Biochemist: What catches my eye at this site is an arginine on a target strand, because the starting minibinder sets two glutamates against it. The target is a WD40 repeat domain-containing protein from Nonomuraea wenchangensis, and the chain shown may be only one domain of it.

Target sequence: MWDVASGAELLRVTGGSQMNCVSFSPDGRHLATAGCLDKTARIWDADTGTEVLKVVHEAYVASVAFSPDGRHLATASLRTAEIWDATSGSELFTMNHPEEDQRMGMTGVAFSADGRRVVTVRTSARIHLWQLPEI

Starting binder: SPLPFPPPGQPVEVDPDDPEAVAEVVAEAEEMIREAREAGDPEAERRIFLLLRRFLDLYEALQ

This is the structural model for those sequences.
Amino acid sequence: MWDVASGAELLRVTGGSQMNCVSFSPDGRHLATAGCLDKTARIWDADTGTEVLKVVHEAYVASVAFSPDGRHLATASLRTAEIWDATSGSELFTMNHPEEDQRMGMTGVAFSADGRRVVTVRTSARIHLWQLPEI
Amino acid sequence: SPLPFPPPGQPVEVDPDDPEAVAEVVAEAEEMIREAREAGDPEAERRIFLLLRRFLDLYEALQ
Repeated sequence: MWDVASGAELLRVTGGSQMNCVSFSPDGRHLATAGCLDKTARIWDADTGTEVLKVVHEAYVASVAFSPDGRHLATASLRTAEIWDATSGSELFTMNHPEEDQRMGMTGVAFSADGRRVVTVRTSARIHLWQLPEI
Repeated sequence: SPLPFPPPGQPVEVDPDDPEAVAEVVAEAEEMIREAREAGDPEAERRIFLLLRRFLDLYEALQ
């Protein structure tokens, strides 16, 4: 089922925001998208457009990124970023940000090239560096 | 204070009102960008660069 947005169409219409809301897996076989309104992130088969995986976050998802080896997906929302197993959808690690009143949340998440570290940036002008546990 | 290697699963805590701590985190993010370039990973290089740029724009707006 190819719904409204393919990865290519989403990249064309979101021009200024596509790096935050969309990420291709390294082999190009999968596309991850942030479903801001329904608090989900989804992985799609890039050839068929079929949804392969859906993960549910506690709040709007502002950013998604695949790890360099494609085994993991990072998602960022209001107060947390999560690392997921990209095949099973299992939650592997939660990055909890200390935030009492901030509603603006996350503006992005990225993996280091070796996949061992993550950077998160918040709309409140905070930057965090994380060392991931061994997986 | 220096940025020690944190235990896995914990962030490097940075006081945004401490310009030396901010500079250290920026330097670490820049190193991650260089590491991505050396690893031949243009996606990681681009994503980290744009996140760092976004942070700097937000941070400068607070000055």

Structural biologist: That arginine is the target's Arg117, and binder Glu28 and Glu35, both on helix 1, form salt bridges with it. Around it lie strands rich in valine, leucine and alanine, with target Trp130 toward one edge. The binder covers them with an N-terminal loop, a short strand and two helices. Nothing here was made or tested: structures and binding outcomes alike are computed.

Biochemist: Start on helix 2, then. The first candidate has one mutation, Arg47 to Val.

Structural biologist: It is computed to be strongly unfavorable, so the starting design remains the incumbent. There, the Arg47 side chain hydrogen-bonds to the backbone of target Val64 and lies against Ala65. With Val47 the model finds no trustworthy placement for the binder. A likely reason is that valine is short and nonpolar, and cannot make that hydrogen bond.

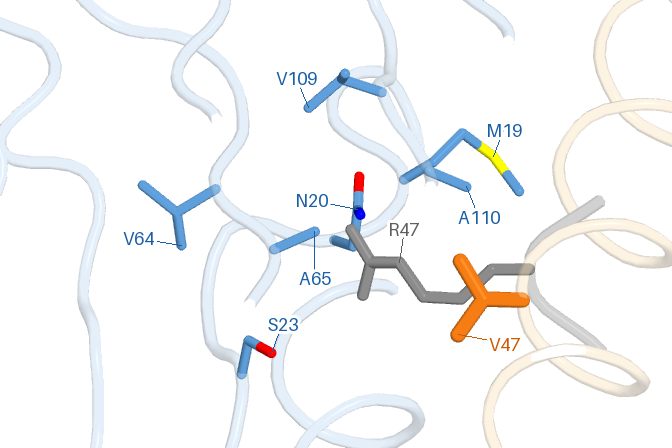
Arg47 to Val, with the old side chain gray, the new one orange, and target residues Met19, Asn20, Ser23, Val64, Ala65, Val109 and Ala110 blue. In every panel, a dashed line is a polar contact in that particular model; a bond that most other predictions lack is treated as absent in the text.

Biochemist: One position along the same helix, Ile48 to Val removes a single carbon. What happens?

Structural biologist: The modelled interaction gets much weaker, and the incumbent stays. Ile48 only grazes the target's Ala110, Phe111 and Ser112, yet with Val48 the predicted complex is no longer reliable. Contacts that slight don't explain so large an effect.

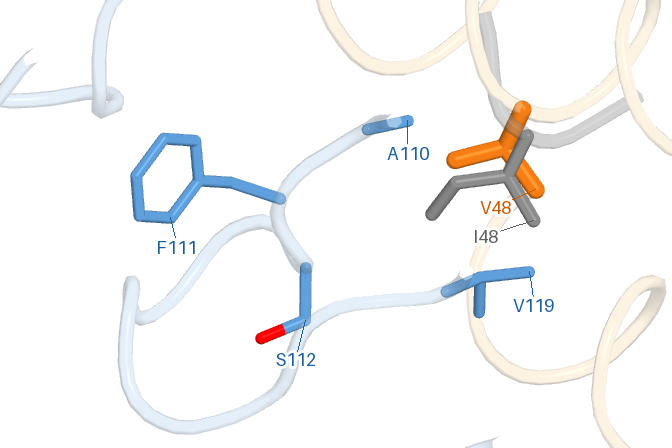
Ile48 to Val beside target residues Ala110, Phe111, Ser112 and Val119.

Biochemist: The next candidate pairs Pro16 to Val, in the loop before helix 1, with Leu51 to Trp on helix 2.

Structural biologist: Together they are computed to be strongly unfavorable; neither is kept. In the incumbent, Pro16 rests on target Arg126, while Leu51 fills a patch formed by Gly108, Val109, Ala110 and Val121. The pair leaves no dependable pose. Tryptophan may simply be too big for the space leucine occupies, but the two mutations can't be separated.

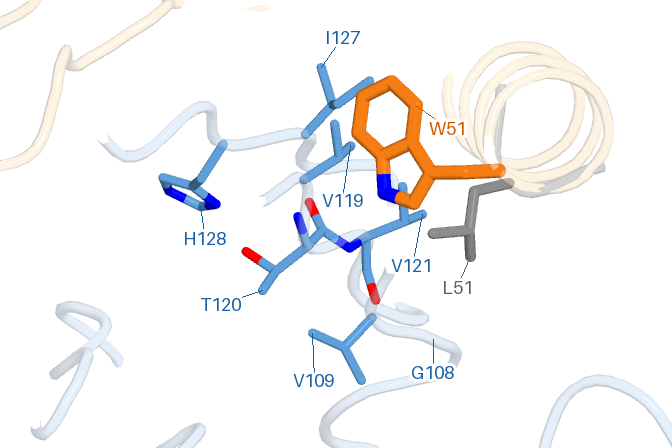
Leu51 to Trp, laid onto the earlier design's pose, near target residues Gly108, Val109, Val119, Thr120, Val121, Ile127 and His128.

Biochemist: Now four at once: Pro11 to Lys in the N-terminal loop, Glu35 to Met and Ala36 to Asn on helix 1, and Leu58 to Ile on helix 2.

Structural biologist: Strongly unfavorable, by the computation, and the incumbent is unchanged. Before, Pro11 packs against target His128 and Trp130, Glu35 pairs with Arg117, Ala36 sits just within reach of Ala113, and Leu58 covers Thr123 and Ala125. None of these can be traced with confidence afterwards. Methionine has no charge to offer Arg117, which plausibly contributes, though the set doesn't show how much.

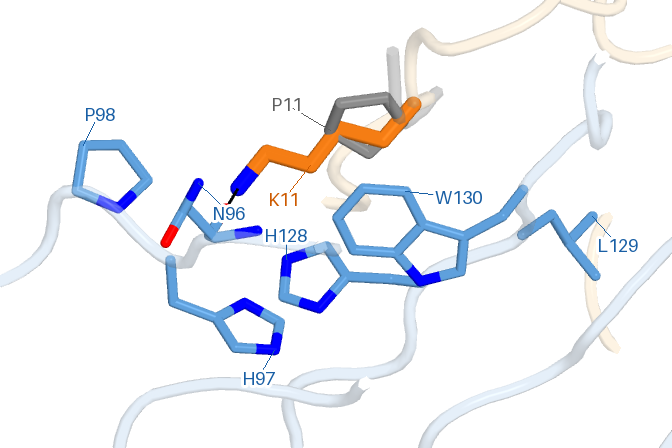
Pro11 to Lys, with target residues Asn96, His97, Pro98, His128, Leu129 and Trp130.

Biochemist: Back to a single mutation, Met32 to Asn, midway along helix 1.

Structural biologist: This too is computed to be strongly unfavorable, and the incumbent holds. Met32 lies over the target's Ser112, Arg117 and Val119; with Asn32, the model can't place the binder convincingly. Asparagine is shorter and more polar, so it probably makes a poorer cover for this partly greasy surface.

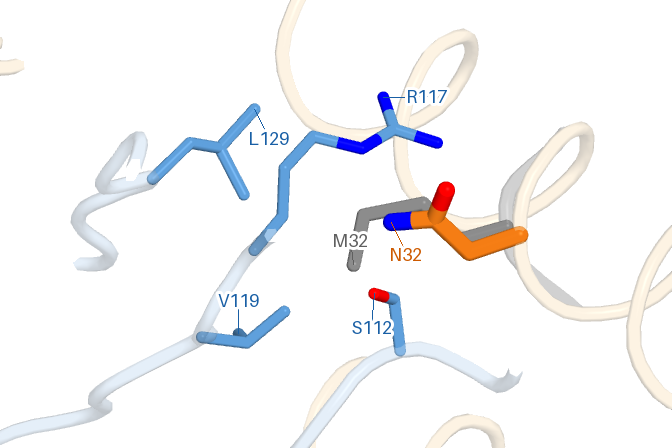
Met32 to Asn, laid onto the earlier design's pose, with target residues Ser112, Arg117, Val119 and Leu129.

Biochemist: The next set is mostly in the N-terminal loop: Pro8 to Arg, Gly9 to Thr and Pro11 to Val, plus Val25 to Thr on helix 1.

Structural biologist: The modelled interaction gets weaker, so none is carried forward. Here a pose survives to compare. Arg8 loses Pro8's contact with target Pro133. Val11 keeps Trp130 but not His128, and Thr25 keeps Ile127 but not Leu129. Thr9 does gain Phe93, and binder Arg54 reaches Thr107. However, the backbone hydrogen bond between binder Val12 and target Leu129 disappears. Those losses together fit the result, without singling out a mutation.

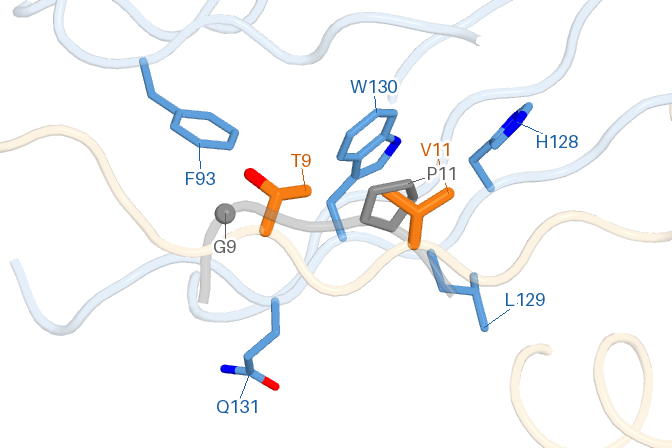
Pro11 to Val and Gly9 to Thr, with target residues Phe93, His128, Leu129, Trp130 and Gln131.

Biochemist: Then Glu28 to Lys and Ala36 to Leu on helix 1, with Leu50 to Met and Phe55 to Tyr on helix 2.

Structural biologist: Computed to be strongly unfavorable, and again the incumbent stays. Glu28 starts out in a salt bridge with target Arg117 and also touches Leu129. Phe55 covers Val121, Ala125, Arg126 and Ile127, whereas Ala36 is only near Ala113 and Leu50 has no lasting contact. No reliable interface remains to inspect. Lysine would set a positive charge near Arg117, a plausible source of repulsion, but the blame can't be assigned within the group.

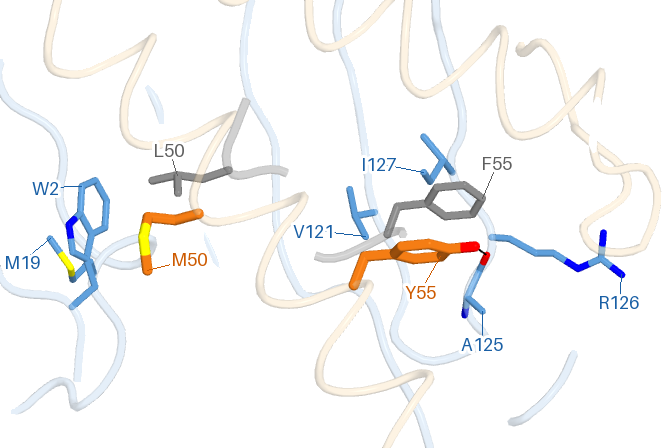
Phe55 to Tyr and Leu50 to Met, with target residues Trp2, Met19, Val121, Ala125, Arg126 and Ile127.

Biochemist: Another four: Asp41 to Glu in the loop between the helices, then Ile48 to Pro, Leu51 to Ile and Phe55 to Val, all on helix 2.

Structural biologist: The modelled interaction gets much weaker, and the incumbent is kept. Leu51 and Phe55 begin as broad hydrophobic contacts, the first on target Gly108, Val109, Ala110 and Val121, the second on Val121, Ala125, Arg126 and Ile127. Asp41 and Ile48 are peripheral. Afterwards the pose is too uncertain to read. Proline tends to disrupt a helix, so Pro48 is a reasonable suspect, though not an isolated one.

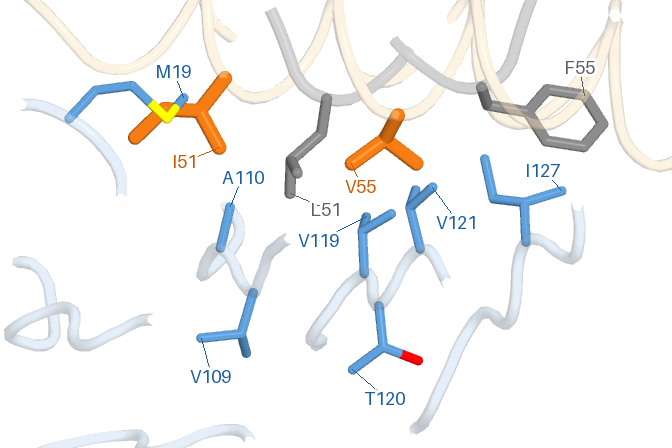
Leu51 to Ile and Phe55 to Val, laid onto the earlier design's pose, with target residues Met19, Val109, Ala110, Val119, Thr120, Val121 and Ile127.

Biochemist: Phe5 to Trp, alone, in the N-terminal loop?

Structural biologist: It is computed to be strongly favorable and becomes the incumbent. Phe5 touches only target Gln131; Trp5 packs against Arg117, Leu129, Trp130 and Gln131. The larger aromatic surface likely accounts for the broader contact. Elsewhere, binder Pro8 gains Leu132 and Arg54 hydrogen-bonds to Thr107.

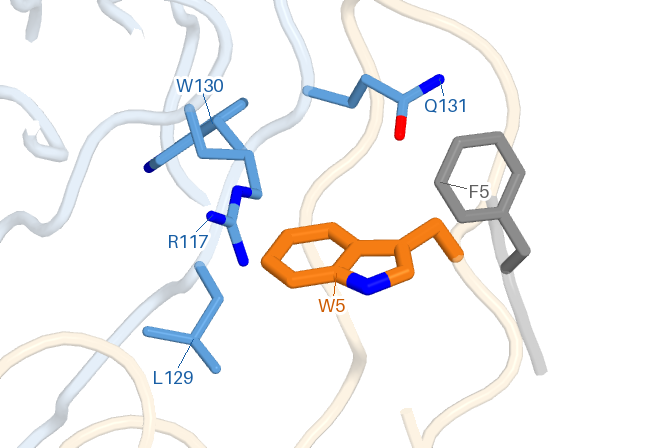
Phe5 to Trp, with target residues Arg117, Leu129, Trp130 and Gln131.

Biochemist: On top of Trp5, the next candidate has Leu3 to Phe at the N-terminus and Ala44 to Thr at helix 2.

Structural biologist: Favorable, according to the predictions, and both mutations are carried forward. Leu3 is only close to target Leu129, while Phe3 packs on it. Thr44 keeps Ala44's contact with Ala113 and adds Ser112. Both new side chains are larger, which probably helps them reach, but their shares are unknown. Gly9 also gains a backbone hydrogen bond with target Gln131 and Leu50 a contact with Met19, while Pro8 gives up Leu132.

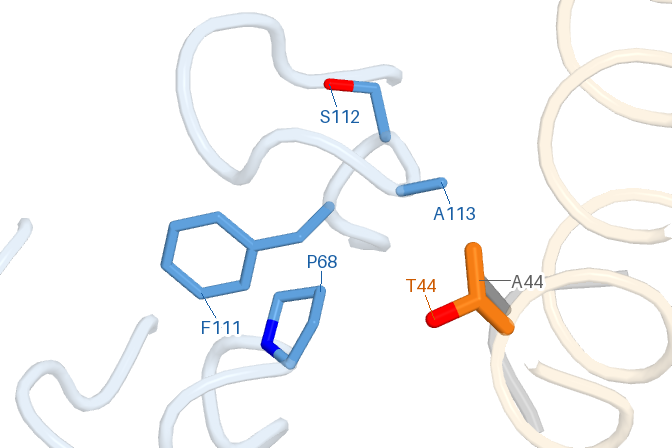
Ala44 to Thr, with target residues Pro68, Phe111, Ser112 and Ala113.

Biochemist: Pro16 to Lys, by itself this time, in the loop before helix 1.

Structural biologist: It comes out neutral, so the incumbent is retained. Both proline and lysine pack on target Arg126. Lysine's long chain can lie alongside the arginine, though their like charges offer no attraction, which may be why little changes. Arg47 adds a hydrogen bond to the backbone of target Met19.

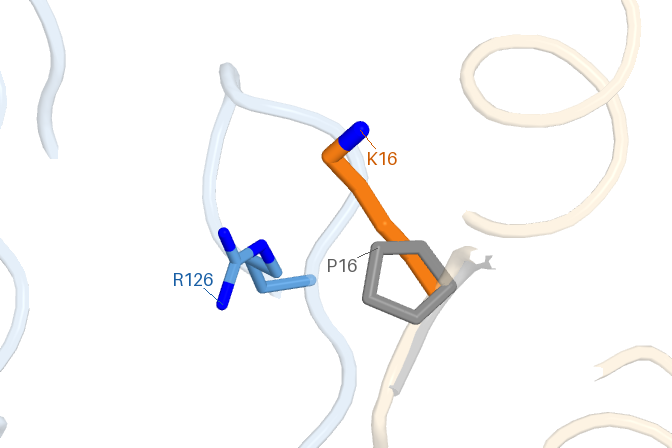
Pro16 to Lys, with target residue Arg126.

Biochemist: Next, Pro6 to Leu, right beside Trp5, together with Asp17 to Glu at the approach to helix 1.

Structural biologist: The pair is computed to be unfavorable, and neither is kept. Pro6 has no steady contact, and Leu6 merely comes near target Leu129 and Gln131. Position 17 touches nothing in either version. What changes is Trp5, which loses Arg117, Leu129 and Trp130. That loss probably underlies the weaker prediction, though which mutation causes it is unresolved.

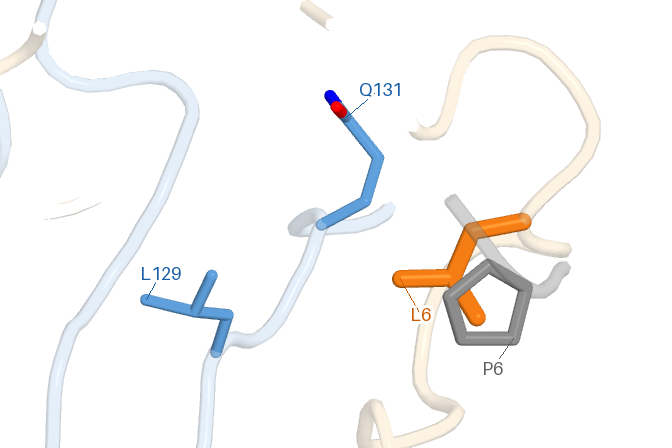
Pro6 to Leu, with target residues Leu129 and Gln131.

Biochemist: Phe55 to Tyr returns, now alone and in the current incumbent.

Structural biologist: No real change is predicted, and the incumbent keeps Phe55. Both rings cover target Val121, Ala125, Arg126 and Ile127. Tyrosine keeps the aromatic ring and adds only a hydroxyl, which fits the neutral result. In this background, at least, the mutation is tolerated.

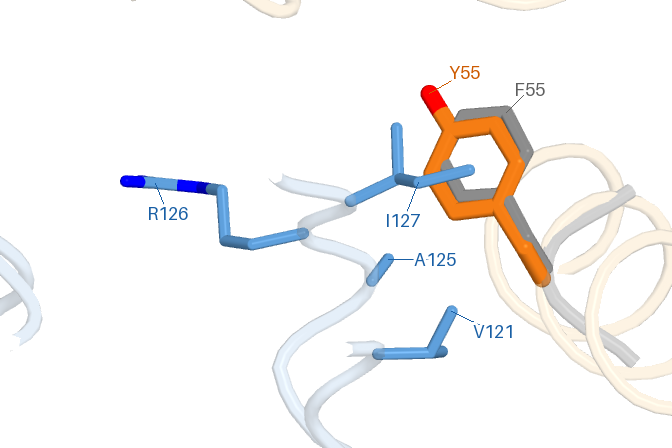
Phe55 to Tyr, with target residues Val121, Ala125, Arg126 and Ile127.

Biochemist: Four again: Phe3 to Met and Pro11 to Ser in the loop, Val12 to Ala on the short strand, Ala39 to Ser on helix 1.

Structural biologist: The modelled interaction gets much weaker; the incumbent stands. Met3 still packs on target Leu129, and position 39 stays marginal near Ala113. Pro11, which covers Pro98, His128 and Trp130 in the incumbent, gives way to a serine touching only Trp130. Ala12 keeps the backbone hydrogen bond with Leu129 but loses the side-chain packing. Trp5 also leaves Gln131, and Met32 leaves Arg117. Pro6, Glu13 and Val14 gain contacts with Leu129, His128 and Ile127 respectively, evidently without compensating. Less hydrophobic cover is the likeliest reason, shared across the set.

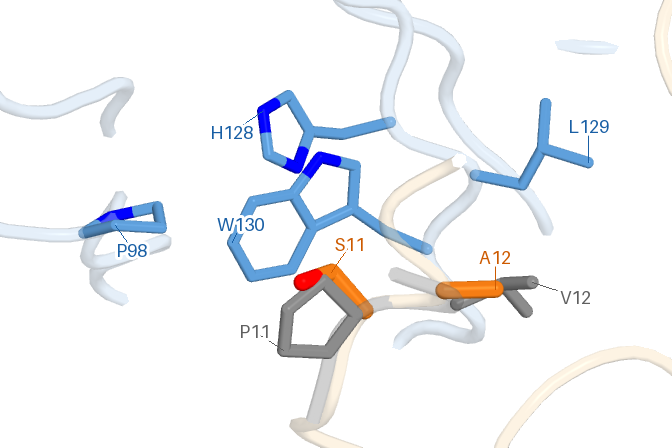
Pro11 to Ser and Val12 to Ala, with target residues Pro98, His128, Leu129 and Trp130.

Biochemist: Asp15 to Lys, after the short strand, combined with Ile48 to Val on helix 2?

Structural biologist: Neutral overall, so neither is adopted. Asp15 makes no steady contact; Lys15 packs on target Arg126 despite the like charge. Val48 still skims Ala110 and Phe111. Pro6 gains Leu129, and Pro8 gains Gln131 and Leu132, while Trp5 loses Gln131, Gly9 its backbone hydrogen bond there, and Val12 its packing on Leu129. Gains and losses may roughly cancel.

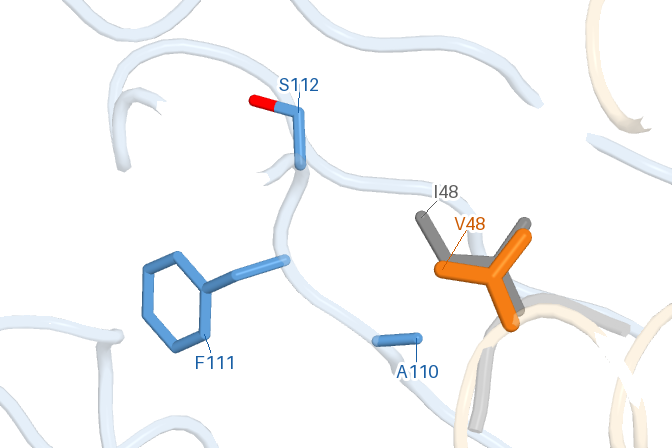
Ile48 to Val, with target residues Ala110, Phe111 and Ser112.

Biochemist: Now Pro6 to Leu and Asp15 to Lys come together with Ala29 to Met on helix 1 and Asp41 to His in the loop between the helices.

Structural biologist: The set is computed to be favorable, and all four are carried into the new incumbent. Met29 packs on target Val119, where Ala29 reaches nothing. His41 settles on Pro68 and Ala113, which Asp41 only approaches. Lys15 again lies on Arg126, and Leu6 is just near Gln131. Pro8 regains Leu132, Glu13 contacts His128, and Val14 forms a backbone hydrogen bond with Ile127. Against that, Gly9 loses its backbone bond with Gln131, Glu28 its contact with Leu129, and Met32 its contact with Arg117. The added contact surface may outweigh those losses, but no single mutation earns the credit.

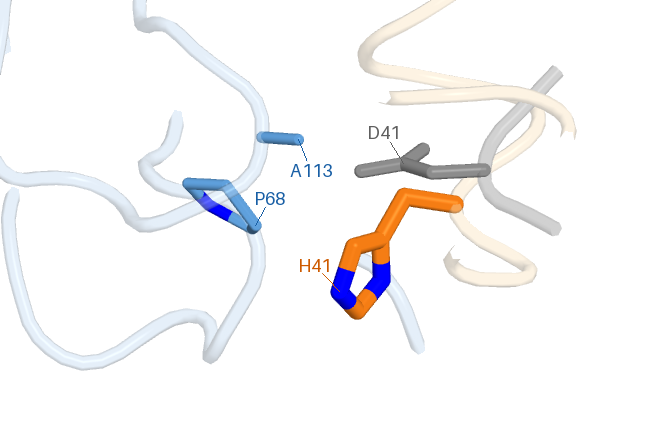
Asp41 to His, with target residues Pro68 and Ala113.

Biochemist: And Ile48 to Val alone, in this newest incumbent?

Structural biologist: Predicted binding is about the same, and Ile48 stays. Either side chain only skims target Ala110 and Phe111, consistent with a small effect here. Arg47 shifts its hydrogen bonds, gaining Ser63 and the backbone of Val109 but losing the backbone of Val22, along with its packing on Ala65. Pro8 loses Leu132. Why the same mutation is so costly in the starting design remains unexplained.

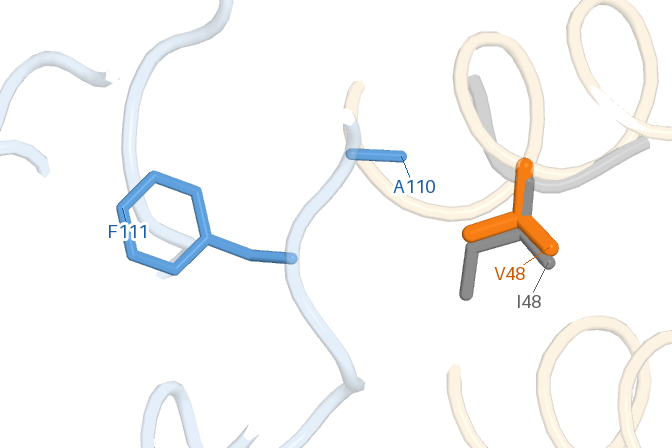
Ile48 to Val, with target residues Ala110 and Phe111.

Biochemist: Which design stands as the overall best?

Structural biologist: The one carrying Phe3, Trp5, Leu6, Lys15, Met29, His41 and Thr44. It is computed to be strongly favorable relative to the start, with a confidently predicted interface.

Final binder: SPFPWLPPGQPVEVKPDDPEAVAEVVAEMEEMIREAREAGHPETERRIFLLLRRFLDLYEALQ

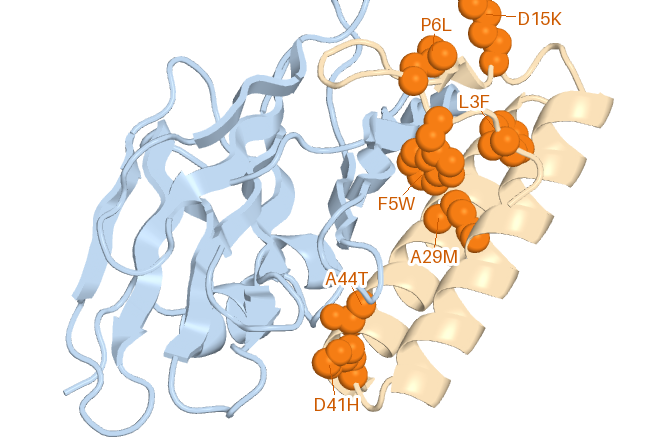
The whole final complex, with the target pale blue, the binder pale orange, and side chains that differ from the start shown as orange spheres.

Biochemist: So what does this target want from a binder?

Structural biologist: The predictions favor a broad aromatic at position 5, where tryptophan spans target Arg117, Leu129, Trp130 and Gln131; that is the clearest single gain. Phe3 on Leu129 and Thr44 near the Ser112 and Ala113 loop look useful, but they arrive together. On helix 2, position 47 wants arginine, able to hydrogen-bond to the target's backbone, and not valine. On helix 1, position 32 wants a hydrophobic chain such as methionine, not asparagine.

Biochemist: And the positions tested only in groups?

Structural biologist: Those lessons are softer. Glutamates at 28 and 35 suit Arg117, and sets that remove either one fare badly. Pro11, Leu51 and Leu58 are best left as compact hydrophobics, since every set altering them is unfavorable. Position 55 accepts phenylalanine or tyrosine, while valine appears only in a failing set. Position 16 takes proline or lysine equally well. Valine at 48 depends on the background, and proline there is a poor bet within a helix. Leu6 appears in both an unfavorable and a favorable set, so it supports no rule. Above all, the predictions favor avoiding lost charge pairing at Arg117, polar replacements over the hydrophobic strands, and changes that pull Trp5 off its surface.